Single substitutions in a nanobody against archaeal RNA polymerase subunit Rpo11

The target was the archaeal DNA-directed RNA polymerase subunit Rpo11: MELQLLDKDKDSIRIQLLDADMTLVQPIINELIKDEGVDEVRHITGHPELDLPVLSIKVNNGKPQTALKRAAKTLSNEYKEALENLK

The starting nanobody, numbered sequentially rather than by an antibody scheme, was: QLQLVESGGGLVQAGGSMRLSCAASGTLDIHAMGWHRQAPGKQRELVARIGEGWTRYDDSVKGRFTISRDNTKNTVYLQMNSLKVEDTAVYYCAAIVFLQYGGSYRRTEYWGQGTQVTVSS

Modelled complex:
Amino acid sequence: MELQLLDKDKDSIRIQLLDADMTLVQPIINELIKDEGVDEVRHITGHPELDLPVLSIKVNNGKPQTALKRAAKTLSNEYKEALENLK
Amino acid sequence: QLQLVESGGGLVQAGGSMRLSCAASGTLDIHAMGWHRQAPGKQRELVARIGEGWTRYDDSVKGRFTISRDNTKNTVYLQMNSLKVEDTAVYYCAAIVFLQYGGSYRRTEYWGQGTQVTVSS
Repeated sequence: MELQLLDKDKDSIRIQLLDADMTLVQPIINELIKDEGVDEVRHITGHPELDLPVLSIKVNNGKPQTALKRAAKTLSNEYKEALENLK
Repeated sequence: QLQLVESGGGLVQAGGSMRLSCAASGTLDIHAMGWHRQAPGKQRELVARIGEGWTRYDDSVKGRFTISRDNTKNTVYLQMNSLKVEDTAVYYCAAIVFLQYGGSYRRTEYWGQGTQVTVSS
């Protein structure tokens, strides 16, 4: 999954998911809102020519990119565990 | 709308134990629940919080307090052991909900009215 940074502030980022399937956006949001430090997650489906998902993440503690990294790692681990259980 | 009702507070001797309960009523999905406390003349501070797959404790209560949650009842518990006089405070239950506004998910906190815990030496 490739990401493009669109905007970065002290406590927020906006990123575009360049090759993400729309079915991956909701799981990432679900993991982000479980993070204690996350205050807001926005899913932006704006410009028609850029119909790729945009996520805006605002935090109250730490850095927003760190919260995204934790969410992605947690999701990846869940898929690994599911595959191992399918033996 | 979400309402939080605390119970279980009271007077206890130092070294003793006490269990607080907080029940949430309403239709909102609760992402995390926790406890804060406010001692006389002090700011309200986080004591413990529990979410899906994680717990967080203030350093002053680690090893003495345990937070747990019953998702089927939307109830959070705080088991307080080895209580100290400095644990005396009003304990507030808090719940974190993400409210959806269009494509935005925004953190909102709901609070109970508080329950007094007094630890005598």

All structures and outcomes below were computed predictions, and no affinity was measured.

Round 1. As for H31Y, in CDR1, the binder ended up with weaker predicted binding than the starting design. Neither version could be placed reliably on the target, so no contact explained the difference. The starting design remained the incumbent.

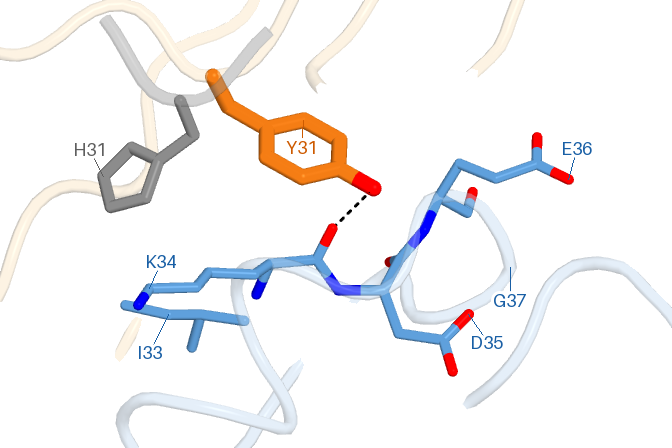
H31Y beside target Ile33 to Gly37, with the old side chain gray, the new one orange and the target residues blue. The close-ups each come from a single predicted structure, whose polar contacts are dashed; some don't hold up in repeat predictions, and the text doesn't count them.

Round 2. There was reason to expect that R49Y, in CDR2, made binding weaker. The binder's position was uncertain with either arginine or tyrosine, leaving the result without a structural explanation. Arg49 was retained.

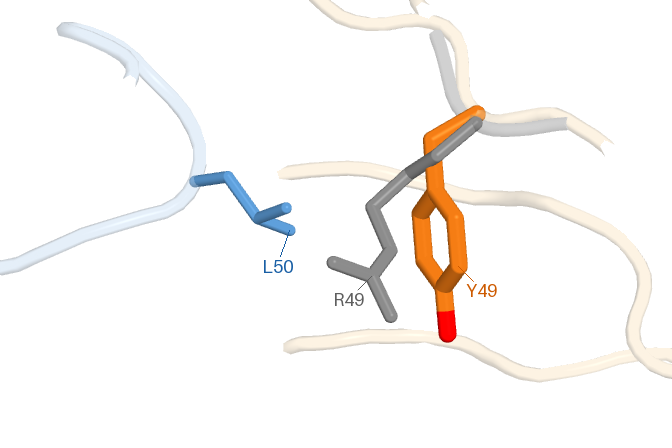
R49Y near target Leu50, with the old binder laid onto the new pose.

Round 3. With G53R swapped into CDR2, the design became a far stronger predicted binder. Whereas the glycine version had no reliable placement, Arg53 formed salt bridges with Glu31 and Glu78 on the target's helices. Its long, positive side chain probably anchored the loop to this acidic patch, despite the like charge of target Lys34 nearby. This variant became the incumbent.

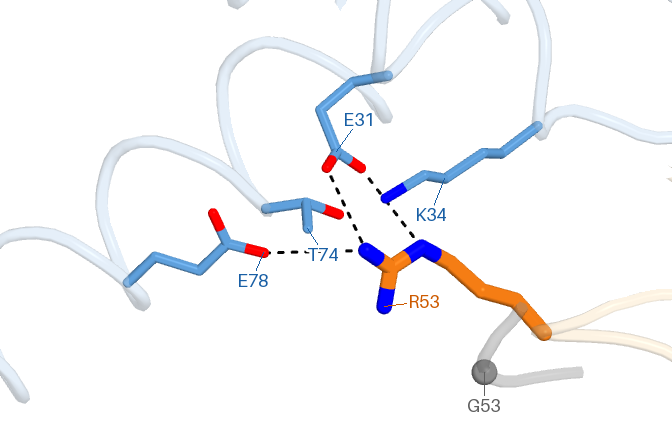
G53R with target Glu31, Lys34, Thr74 and Glu78.

Round 4. As for H31N, the binder was predicted to bind better. His31 had rested against target Ile33, while Asn31 hydrogen-bonded to that residue's backbone. A compact amide apparently suited the accessible main chain better than a ring did. H31N was carried forward alongside G53R.

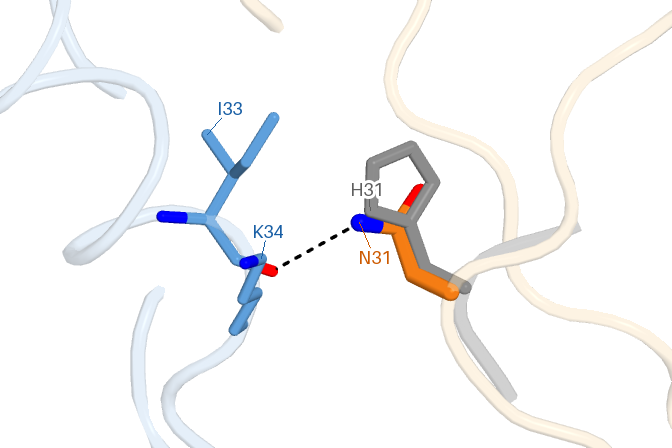
H31N with target Ile33 and Lys34.

Round 5. Y105L, in CDR3, was expected to make binding neither stronger nor weaker. Tyr105 had hydrogen-bonded to target Gln26 and lain against Ile29; leucine kept only the backbone pairing with target Val41. Binder Gly103 also lost its backbone bond to target His43, while binder Ser104 gained a hydrogen bond and packing with target Glu40, perhaps in compensation. The incumbent stood.

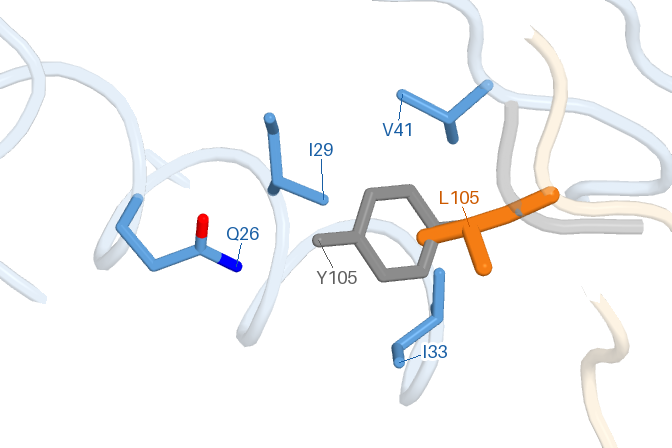
Y105L with target Gln26, Ile29, Ile33 and Val41.

Round 6. Swapping in Y105D gave a far weaker binder in the model. The tyrosine's contacts with target Gln26, Ile29 and Val41 gave way to a complex too uncertain to interpret. Because leucine had been tolerated, loss of the ring was an unlikely cause; more plausibly, a carboxylate was costly beside the target's nonpolar side chains. The substitution was dropped.

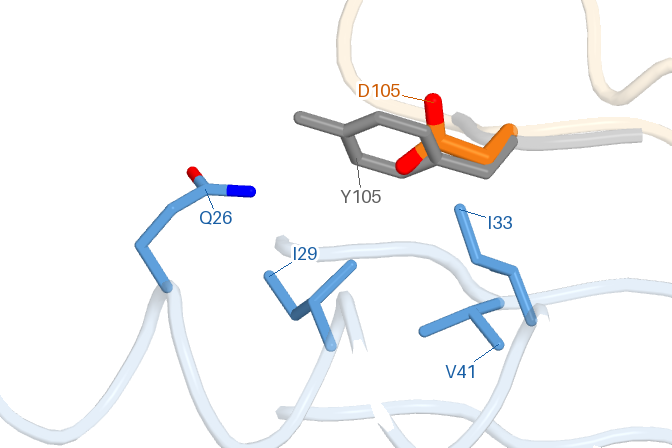
Y105D with target Gln26, Ile29, Ile33 and Val41.

Round 7. As for W54N, in CDR2, predicted binding ended up far worse. Trp54 had hydrogen-bonded to the backbone of target Lys34 and pressed against Glu36, whereas asparagine only grazed Glu36. Binder Arg49 gained a salt bridge to target Glu36 and Arg53 settled against target Lys34, but these apparently could not replace the indole's broad face and hydrogen bond. Trp54 stayed.

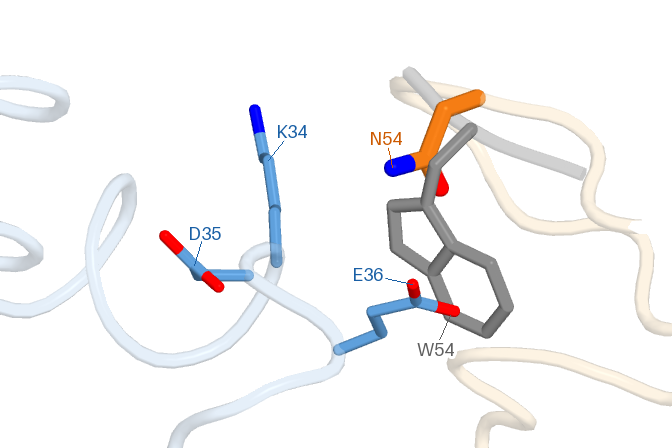
W54N with target Lys34, Asp35 and Glu36.

Round 8. There was reason to expect that R106H, in CDR3, weakened binding. Both residues lay against Glu40 on a target strand, but arginine's salt bridge became a hydrogen bond with histidine. Histidine is mostly uncharged at neutral pH, so it probably complemented this acidic stretch less well. The incumbent was kept.

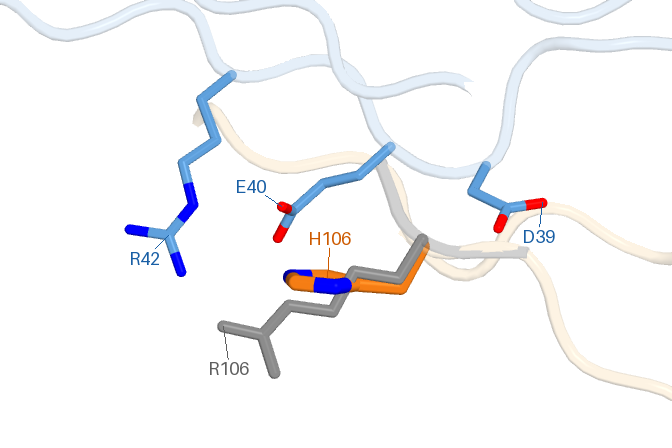
R106H with target Asp39, Glu40 and Arg42.

Round 9. With R56S swapped into CDR2, the design was predicted to bind much like the incumbent. Arg56 had made a salt bridge and close contact with Glu36 in a target loop, and serine hydrogen-bonded to the same residue. A small polar partner seemed sufficient here, but the substitution was not adopted.

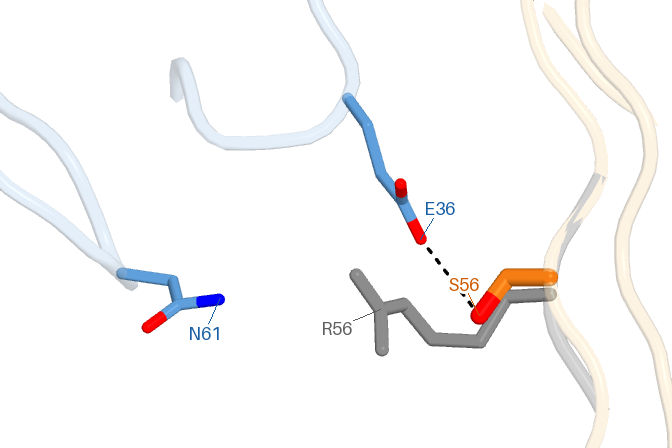
R56S with target Glu36 and Asn61.

Round 10. As for W54T, the binder ended up binding worse in the model. Threonine hydrogen-bonded to target Glu36 but gave up tryptophan's packing there and its bond to the Lys34 backbone. Binder Arg49 and Arg53 gained the same contacts as in round 7. Threonine's hydrogen bond may explain why the loss was milder than with asparagine. Trp54 was again retained.

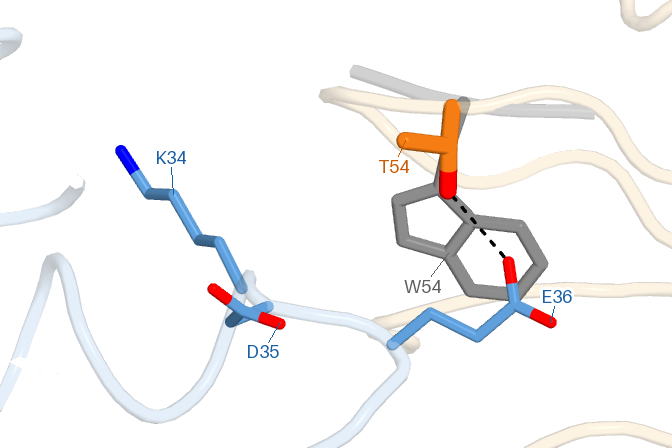
W54T with target Lys34, Asp35 and Glu36.

Round 11. F98Y, in CDR3, was expected to make binding far weaker. Phe98 had nestled against target Ile33, Val38 and Asp39. Tyrosine lost the Asp39 contact but added a hydrogen bond to the Val38 backbone, while binder Ser104 and Arg107 gained bonds to target Glu40 and the Glu36 backbone, respectively. These contacts did not explain so large a drop, though fitting a hydroxyl into a snug site may have been costly. Phe98 was kept.

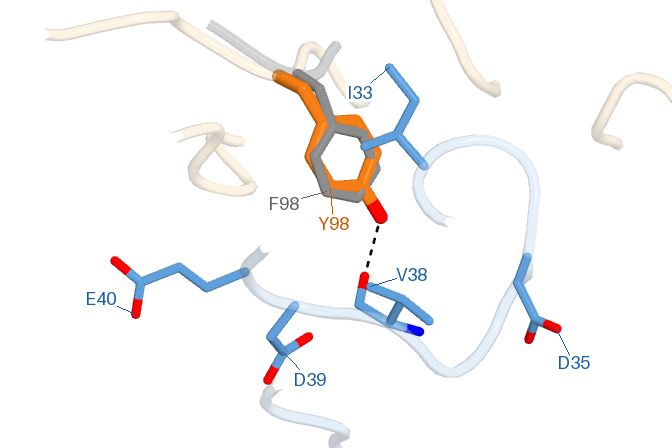
F98Y with target Ile33, Asp35, Val38, Asp39 and Glu40.

Round 12. Swapping in Y105V left predicted binding level with the incumbent's. Valine lost tyrosine's contacts with target Gln26 and Ile29, but kept the backbone bond to Val41 and leaned against that residue. Binder Ser104 gained a hydrogen bond to target Glu40 and packing with Glu40 and Arg42. As with leucine, a nonpolar residue that preserved the backbone pairing appeared adequate. The incumbent was unchanged.

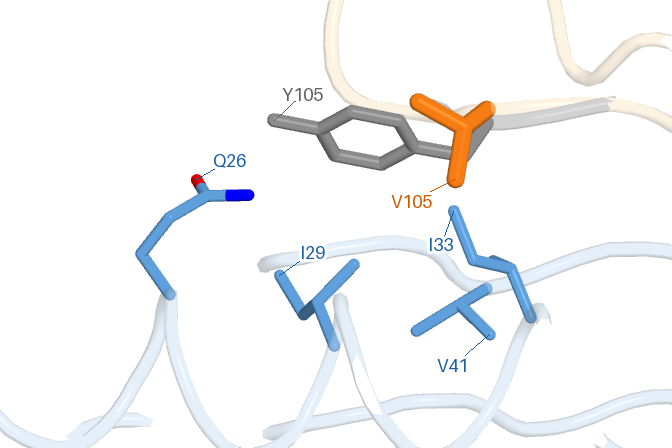
Y105V with target Gln26, Ile29, Ile33 and Val41.

Round 13. As for S104T, in CDR3, the binder ended up with better predicted binding. Serine had hydrogen-bonded to target Arg42, whereas threonine fitted against both Glu40 and Arg42. The added methyl group probably improved packing, and β-branching may have favored an extended backbone alongside the target strand. S104T joined G53R and H31N in the incumbent.

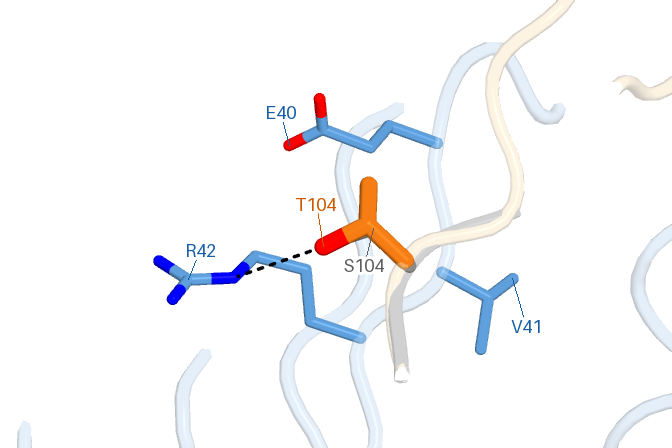
S104T with target Glu40, Val41 and Arg42.

Round 14. There was reason to expect that R106K made binding neither stronger nor weaker. Arginine's salt bridge to target Glu40 disappeared, and lysine only brushed Asp39 and Glu40. Taken with the histidine result, this suggested that positive charge near these acids mattered more than a particular salt bridge. Arg106 remained.

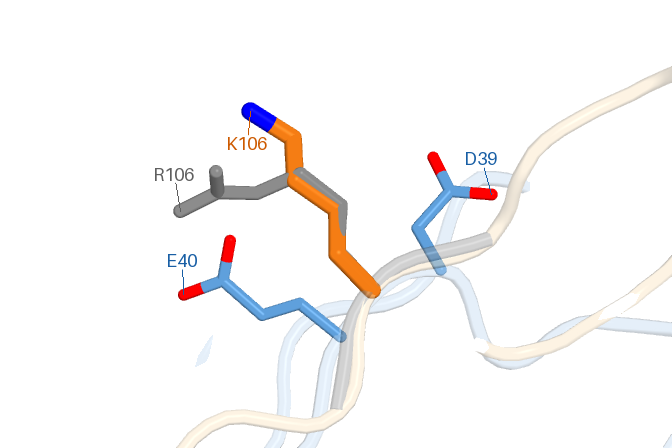
R106K with target Asp39 and Glu40.

Round 15. With Y105W swapped in, modelled binding roughly matched the incumbent's. Tryptophan lost the hydrogen bond to target Gln26, kept the Ile29 contact and Val41 backbone pairing, and also reached Ile33. The site thus seemed to accept hydrophobic side chains of varied size without rewarding bulk. Tyr105 was retained.

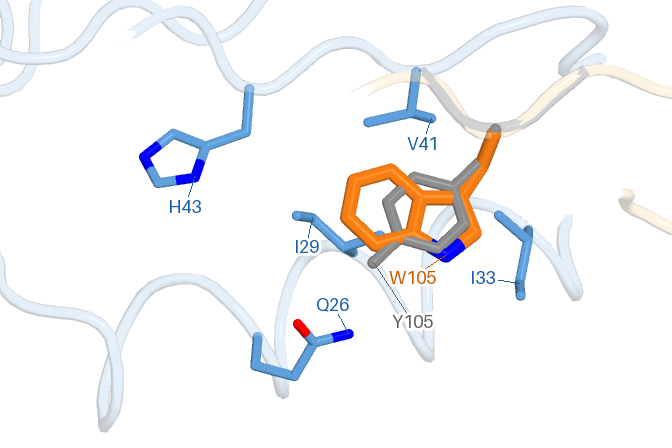
Y105W with target Gln26, Ile29, Ile33, Val41 and His43.

Round 16. As for T104I, the binder was predicted to bind about as well as before. Isoleucine lay against target Glu40 and Arg42 as threonine had, and binder Tyr105 gained contact with target Val41. The shared branched shape therefore seemed more important than threonine's hydroxyl. The incumbent stood.

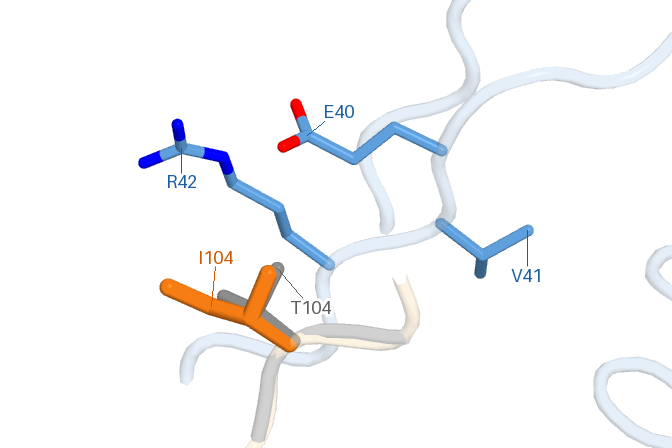
T104I with target Glu40, Val41 and Arg42.

The best design overall came from round 13 and carried H31N, G53R and S104T. It had a confidently modelled interface and was predicted to bind far better than the starting design.

Its sequence was: QLQLVESGGGLVQAGGSMRLSCAASGTLDINAMGWHRQAPGKQRELVARIGERWTRYDDSVKGRFTISRDNTKNTVYLQMNSLKVEDTAVYYCAAIVFLQYGGTYRRTEYWGQGTQVTVSS

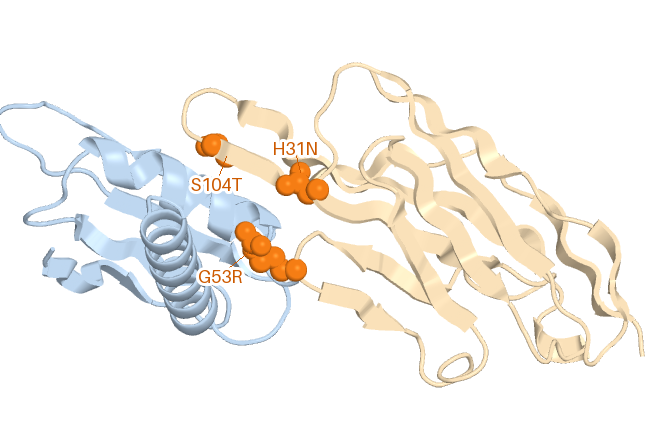
The whole final complex, with the target pale blue, the binder pale orange and the side chains that differ from the start as orange spheres.

The predictions favored a binder that engaged the target's helices and adjoining loop through CDR1 and CDR2. Arginine at binder position 53, bridging target Glu31 and Glu78, brought the largest gain, and asparagine at 31 suited the target's Ile33 backbone. Tryptophan was preferred at 54, against target Lys34 and Glu36, whereas 56 accepted arginine or serine. Binder Glu52 formed a salt bridge with target Lys34 but was never varied.

In CDR3, the favored arrangement paired the backbones of binder Gly103, Tyr105 and Arg107 with target His43, Val41 and Asp39, respectively. Around that pairing, the predictions favored phenylalanine at binder position 98, a β-branched residue at 104, an aliphatic or aromatic residue at 105 and a positive charge at 106. They argued against small polar replacements at 54, an added hydroxyl at 98, aspartate at 105 and histidine at 106. Tyrosine at 31 or 49 was also disfavored, although it was tested only in a binder that could not be reliably placed.